The surface in question was a largely helical face of thymidylate kinase from Rhizobium meliloti: a spread of alanines and larger hydrophobic side chains, with charged residues among them. A 70-residue minibinder covered it with four strands. Every structure and binding outcome here came from prediction, and none was measured.

The target: MHADPGIEVSLAKGFFITFEGGEGTGKSTQMRLLAEALSARGYRVLTTREPGGSVGAEAVRHVLLSGAAESFGVRMEAILFAAARSDHVEEVIRPALEQGTIVLCDRFMDSSRVYQGVTGNLEPAFVETLERVAVNGVIPDCTIIFDLPASVGLERARRRAANDSPDRFEKEQLETHEKRREAFLDIAAADPERCRVVDANRPPTAIAAEVLSLVEALLPLEGKPQPSNAEATS

The starting binder: MRLLSRFLRTIPLDDDGAGEVIYVHLDVRVFDDGGEEVTIYTATVDEYDGDDLTARVVYQIQRRASDPDD

Here is the predicted structure of the unmutated complex.
């Protein structure tokens, strides 16, 4: 009965994977490809993103992406991201993990540590406190950091955008984007058990194969299929 | 104008319970403007040091049904 179509693989405890990196690294593409591959293997998979993913977090996302928060400074922006993350964690991520779901999230706590903390020059202790409160014990089991020279990433982002519509982050100096790249690498060096650095300067299919291999090696071997009909558990 | 949703998130900055706390309130309201649904997002950030309100910032953003989704 192993590997039969229609048998769902459910983990006793969910598995939380975050996707991090600078602009133009292909995070959303790779997350979609991994979700497809894991679903084909019978896992329950939820894809989500930040800021957003819950009703409250989506509302905060509109405020953040409007640019209005920039006028009151990076500290206020970081607070709004933390509030969105808190809502997202409690309303969506934690419940999904408790149901044995693999949660794939495009950006999470490490994005705030890099964008607001390092390049926003916020006091590290303040950012640490914001993130600790926001995640409330929900820590990624694996964080995949997509590494790409900032110049390559910006060029890719511009090619995907229709002419002359740069977002707020594309307008920033190349030096700032390289500083963010370095900050993500520093996070990975400080936490190599959680973080995996992936070279994003390769064809998408090669990257996807590596990502799937990394994740499959980390998934618990003891995962049990969840029955498609309800069963009492002891 | 109709309230669609409301939430509150509390961010205590001091583990000792003697310090700073931040409240983030969000209201989402809708109304009809000439046949087009308009949504108003109001986010209020209140910062406290003990009992003292040290900062209050209000963000109000309007989006129309025709606006592109980001």
């Amino acid at each position: 009965m192993h590997a039969d179509p229609g048998i769902e693989v459910s983990l006793a405890k969910g598995f939380f994977i975050t996707f991090e990196g600078g602009e133009g690294t292909g995070k959303s593409t790779q997350m979609r490809l991994l979700a497809e591959a894991l679903s084909a293997r019978g896992y329950r998979v939820l894809t989500t993103r930040e800021p957003g993913g819950s009703v409250g977090a989506e509302a905060v996302r509109h405020v953040l992406l409007s640019g209005a928060a920039e006028s009151f400074g990076v500290r206020m922006e970081a607070i709004l991201f933390a509030a969105a993350r808190s809502d997202h964690v409690e309303e969506v991520i934690r419940p999904a993990l408790e149901q044995g779901t693999i949660v794939l999230c495009d950006r999470f706590m490490d994005s705030s540590r890099v964008y607001q903390g390092v390049t926003g020059n916020l006091e590290p202790a303040f950012v640490e406190t914001l993130e600790r409160v926001a995640v409330n014990g929900v820590i990624p089991d694996c964080t995949i950091i997509f590494d790409l020279p900032a110049s390559v990433g910006l060029e890719r982002a511009r090619r995907r955008a229709a002419n002359d519509s740069p977002d707020r982050f594309e307008k920033e100096q190349l030096e700032t984007h390289e500083k963010r790249r370095e900050a993500f690498l520093d996070i990975a060096a400080a936490d190599p058990e959680r973080c995996r650095v992936v070279d994003a300067n390769r064809p998408p299919t090669a990257i996807a194969a590596e990502v799937l291999s990394l994740v499959e090696a980390l998934l618990p071997l003891e995962g049990k299929p969840q029955p498609s009909n309800a069963e009492a558990t002891s | 104008m109709r309230l669609l949703s409301r939430f509150l998130r509390t961010i205590p900055l001091d583990d000792d319970g003697a310090g700073e706390v931040i409240y983030v309130h969000l209201d989402v309201r809708v109304f009809d403007d000439g046949g087009e649904e308009v949504t108003i997002y109001t986010a209020t950030v209140d910062e406290y040091d003990g009992d003292d309100l040290t900062a209050r910032v209000v963000y109000q953003i309007q989006r129309r049904a025709s606006d592109p989704d980001d």

Each round was compared with the reference, the best design up to that point, initially the starting binder.

Round one was L8→R + Y59→F + R63→K. Binder L8 had no steady partner, R63 lay against target H62, and Y59, on strand 4, nestled among target V63, A68, A69, F72, M76 and L80. Built from the reference, this variant was predicted to be much the weaker binder. It found no reliable pose, so contacts could not explain the loss.

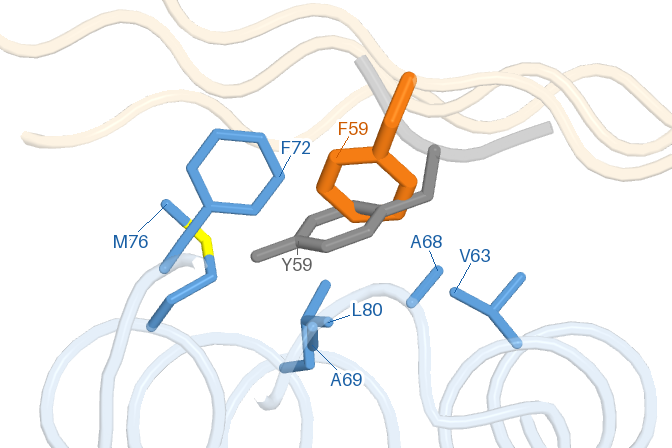
Binder Y59→F, old side chain gray and new orange, with target V63, A68, A69, F72, M76 and L80 in blue. These views use one predicted model apiece and draw its polar contacts as dashes; a bond that most other predictions lack is treated as absent in the text.

Round two was F7→S + L13→K + V45→W. Binder F7 had touched target G56 and V60, L13 target F126 and T129, and V45 target M76. With these edits, the binder was predicted to hold the target far less firmly. Its placement was uncertain. Losing two hydrophobic side chains while enlarging a third may have spoiled the fit.

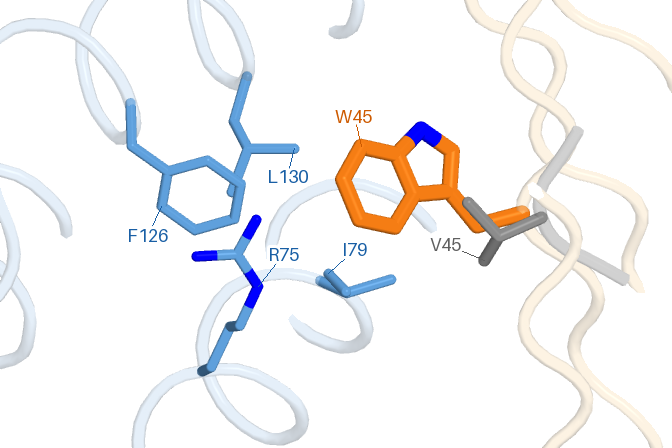
Binder V45→W, with the old binder overlaid on the new pose and target R75, I79, F126 and L130 drawn.

Round three, L13→Q + V28→L + Y59→W, revisited the leucine beside target F126 and the tyrosine beside target F72, while binder V28 had only grazed target A59. When these edits entered the reference, predicted binding declined sharply. Again no dependable pose emerged, and no single edit could be blamed.

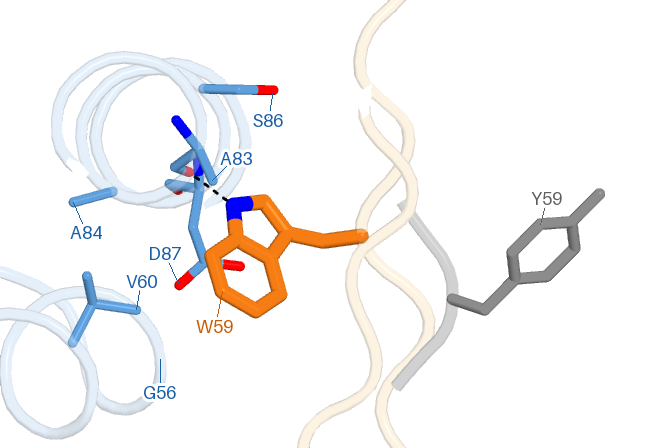
Binder Y59→W, with the old binder overlaid on the new pose and target G56, V60, A83 and D87 among the residues drawn.

Round four, D14→I + E20→L, replaced two acidic residues on strands 1 and 2, neither in steady contact with the target. Modelled in the complex, the variant seemed a stronger binder, and it became the reference. Binder I14 now rested on target F126, T129 and L130, while L20 brushed target R75. Binder I11 moved from target L130 and V133 to A83 and S86. Nonpolar side chains probably suited this greasy region better than carboxylates, which are costly to bury.

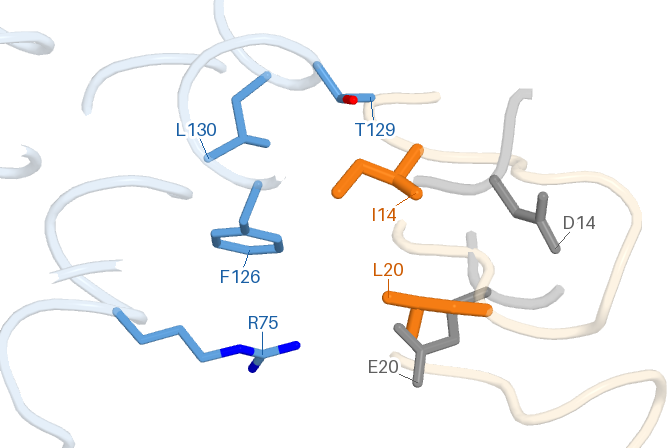
Binder D14→I + E20→L, with the old binder overlaid on the new pose and target R75, F126, T129 and L130 drawn.

Round five was R9→Y + Y41→S + V45→M. Binder R9 had formed a salt bridge with target D87 and hydrogen bonds with S86. On strand 3, Y41 had covered target E58, A59 and H62, and V45 target M76. Incorporating the edits greatly reduced computed affinity. The binder shifted, Y9 settled on target V55 and G56, and neither S41 nor M45 kept a steady partner. Losing the salt bridge and strand 3 packing together was the likely cost.

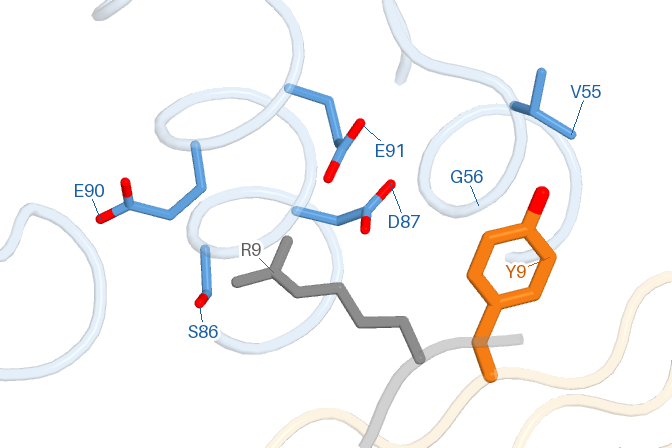
Binder R9→Y with target V55, G56, S86, D87, E90 and E91.

Round six was L13→R + Y41→T. Binder L13 by now sat among target I79, A82, A83 and L130, and Y41 still spanned target E58, A59 and H62. The pair was evaluated for its effect on binding, and the prediction was unfavorable. Binder R13 scarcely reached target V133, and T41 kept only target A59. A charge was presumably unwelcome in the leucine's hydrophobic niche, though the shorter threonine may have contributed.

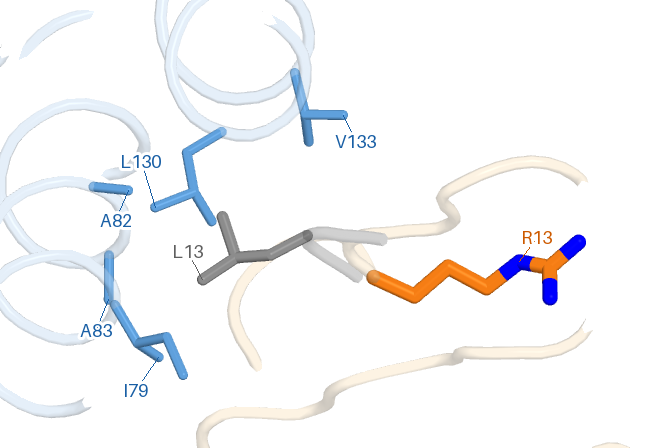
Binder L13→R with target I79, A82, A83, L130 and V133.

Round seven was F7→Y + V57→T + D70→N. Binder F7 had contacted target V55, G56, D87 and E91, and V57 target F72 and M76. The terminal D70 had hydrogen-bonded to target H62 and touched L65. The resulting variant was predicted to be slightly the stronger binder and became the reference. Binder Y7 kept target V55 and G56, T57 kept both partners, and N70 kept only target L65. Although binder Y59 regained target F72, the contacts offered no clear explanation.

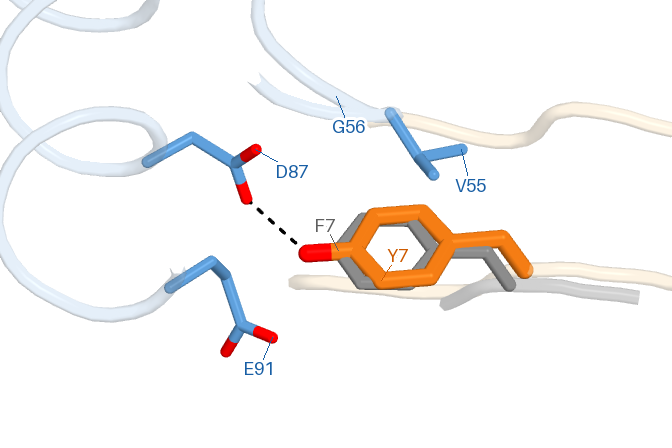
Binder F7→Y with target V55, G56, D87 and E91.

Round eight, Y41→H + N70→W, changed the tyrosine against target A59 and H62 and the asparagine against target L65. With these, the modelled binder held the target about as firmly, and the reference stayed. Binder H41 preserved both contacts, while W70 added target H62 and S66 and a backbone hydrogen bond to R61. Extra contacts at a potentially mobile chain end may have been worth little.

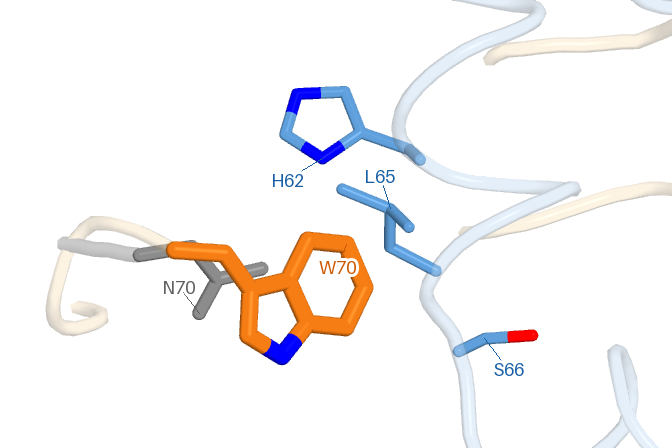
Binder N70→W with target H62, L65 and S66.

Round nine was R9→K + V45→Y. Binder R9 had paired with target D87, and V45 had touched target M76. When these edits were introduced, predicted binding declined slightly. Binder K9 bridged target D87 and E91, and Y45 met target M76 and I79 and hydrogen-bonded to R75. But binder T57 and Y59 both lost target M76, suggesting that the new ring crowded its neighbors.

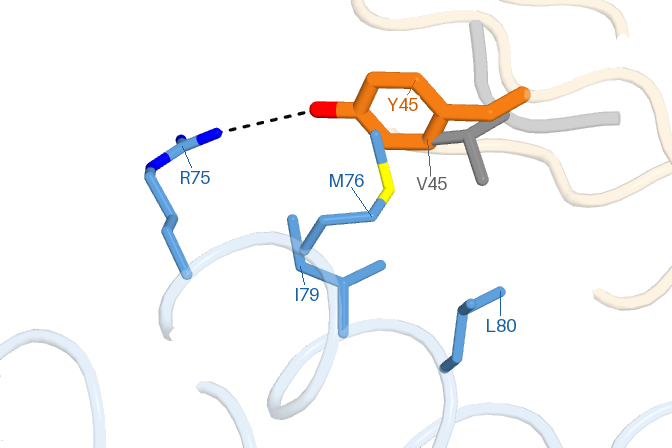
Binder V45→Y with target R75, M76, I79 and L80.

Round ten was P12→L + Y41→K + Y59→M. Binder P12 had no lasting contact, Y41 lay on target A59 and H62, and Y59 filled the patch around target F72. In the modelled complex, this seemed a far weaker binder. The pose moved. Binder K41 retained both partners, but L12 only skimmed target V133, and M59 only target A68. Flexible methionine perhaps failed to anchor strand 4, though its effect was not isolated.

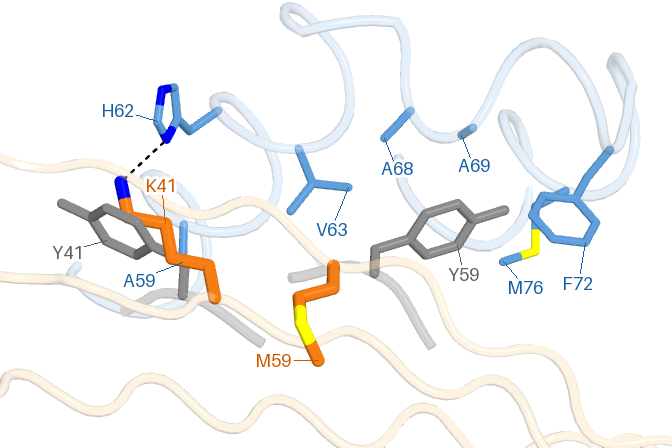
Binder Y59→M + Y41→K with target A59, H62, V63, A68, A69, F72 and M76.

Round eleven was Y41→I + T57→I, at positions touching target A59 and H62, and target F72 and M76, respectively. Incorporating them left expected affinity essentially unaltered, and neither was carried forward. Each isoleucine kept its predecessor's partners, which suggested that binder position 41 could manage without an aromatic ring.

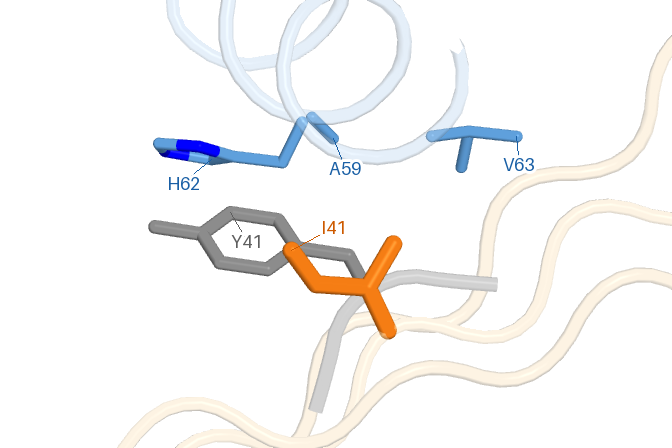
Binder Y41→I with target A59, H62 and V63.

Round twelve was L13→W + R63→S. Binder L13 had rested on target A82, A83 and V133, and R63 on target H62. On evaluation, the predicted effect on binding was unfavorable. Binder W13 added target S86, L130 and A134, but S63 hardly reached target H62, and binder T57 and Y59 lost target M76. The wider reach on strand 1 apparently did not offset the losses on strand 4.

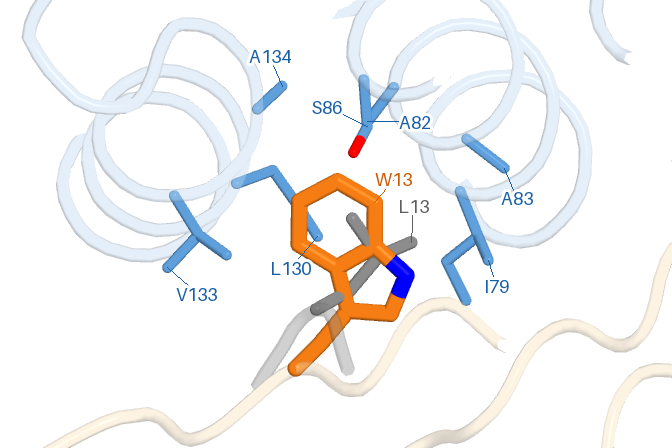
Binder L13→W with target I79, A82, A83, S86, L130, V133 and A134.

Round thirteen, R9→K + T57→W, altered the arginine paired with target D87 and the threonine on target F72 and M76. Built from the reference, this variant was predicted to be neither appreciably stronger nor weaker, and was not kept. Binder K9 again bridged target D87 and E91, while W57 touched the same two residues as threonine, so its bulk seemed to add little.

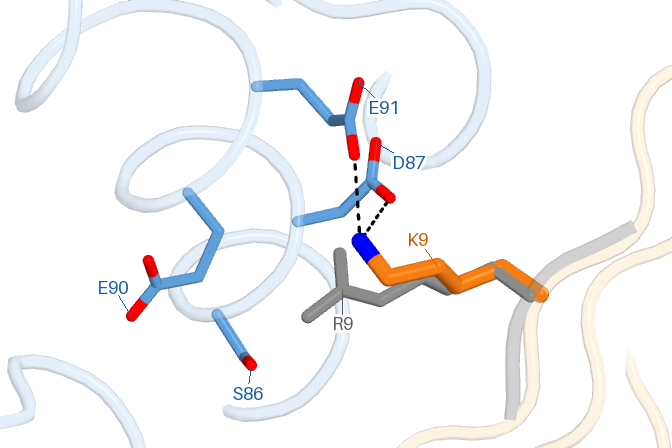
Binder R9→K with target S86, D87, E90 and E91.

Round fourteen was R9→K + Y59→I. Binder R9 had bridged to target D87, and Y59 had covered target V63, A68, A69, F72, M76 and L80. With these edits, the binder was predicted to hold the target more firmly, and it became the reference. Binder K9 engaged target D87 and E91, while I59 kept target V63, A68, A69 and F72 but gave up M76 and L80. Lysine had brought no gain in its other pairings, which pointed toward isoleucine without proving it responsible. A compact, branched side chain may have fitted here better than a ring or methionine.

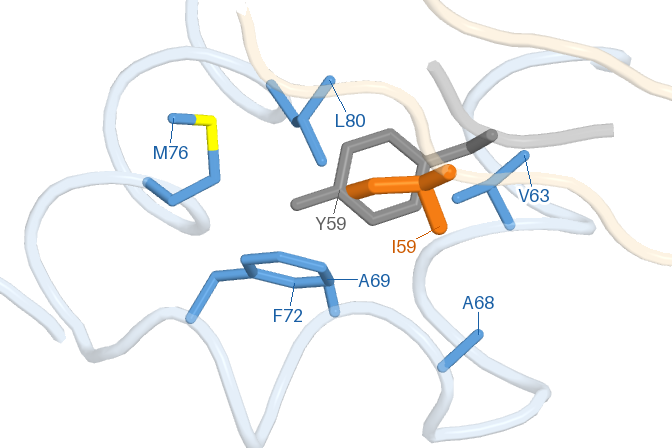
Binder Y59→I with target V63, A68, A69, F72, M76 and L80.

That design was the best overall, with a confidently modelled interface and predicted binding far better than the start's. It carried F7→Y + R9→K + D14→I + E20→L + V57→T + Y59→I + D70→N.

Its sequence: MRLLSRYLKTIPLIDDGAGLVIYVHLDVRVFDDGGEEVTIYTATVDEYDGDDLTARTVIQIQRRASDPDN

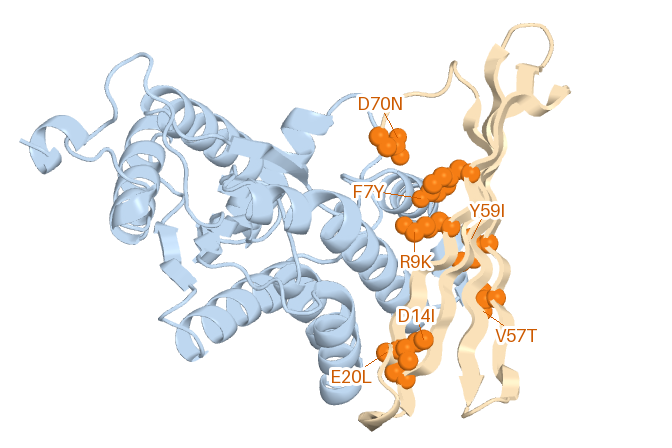
The whole final complex, target pale blue and binder pale orange, with side chains that differ from the start as orange spheres.

So what did this target want? The predictions favored a core of medium-sized hydrophobic side chains: binder I11, L13, I22 and V24 over target I79, A82 and A83, binder V45 on target M76, and binder I59 and I61 around target V63. They preferred nonpolar residues to acids at binder positions 14 and 20, taken together, although in the final model it was L20 that covered target T129 and L130. Around that core, binder K9 met target D87 and E91, D15 met target R132, and E47 met target R75, while binder Y7 hydrogen-bonded to the backbone of target G56.

Binder position 41 seemed to want a side chain reaching both target A59 and H62, whereas positions 57 and 70 were tolerant. With the caution that edits always came in groups, the predictions argued against polar, charged or very bulky residues at binder position 13, larger residues at 45, and phenylalanine, tryptophan or methionine at 59.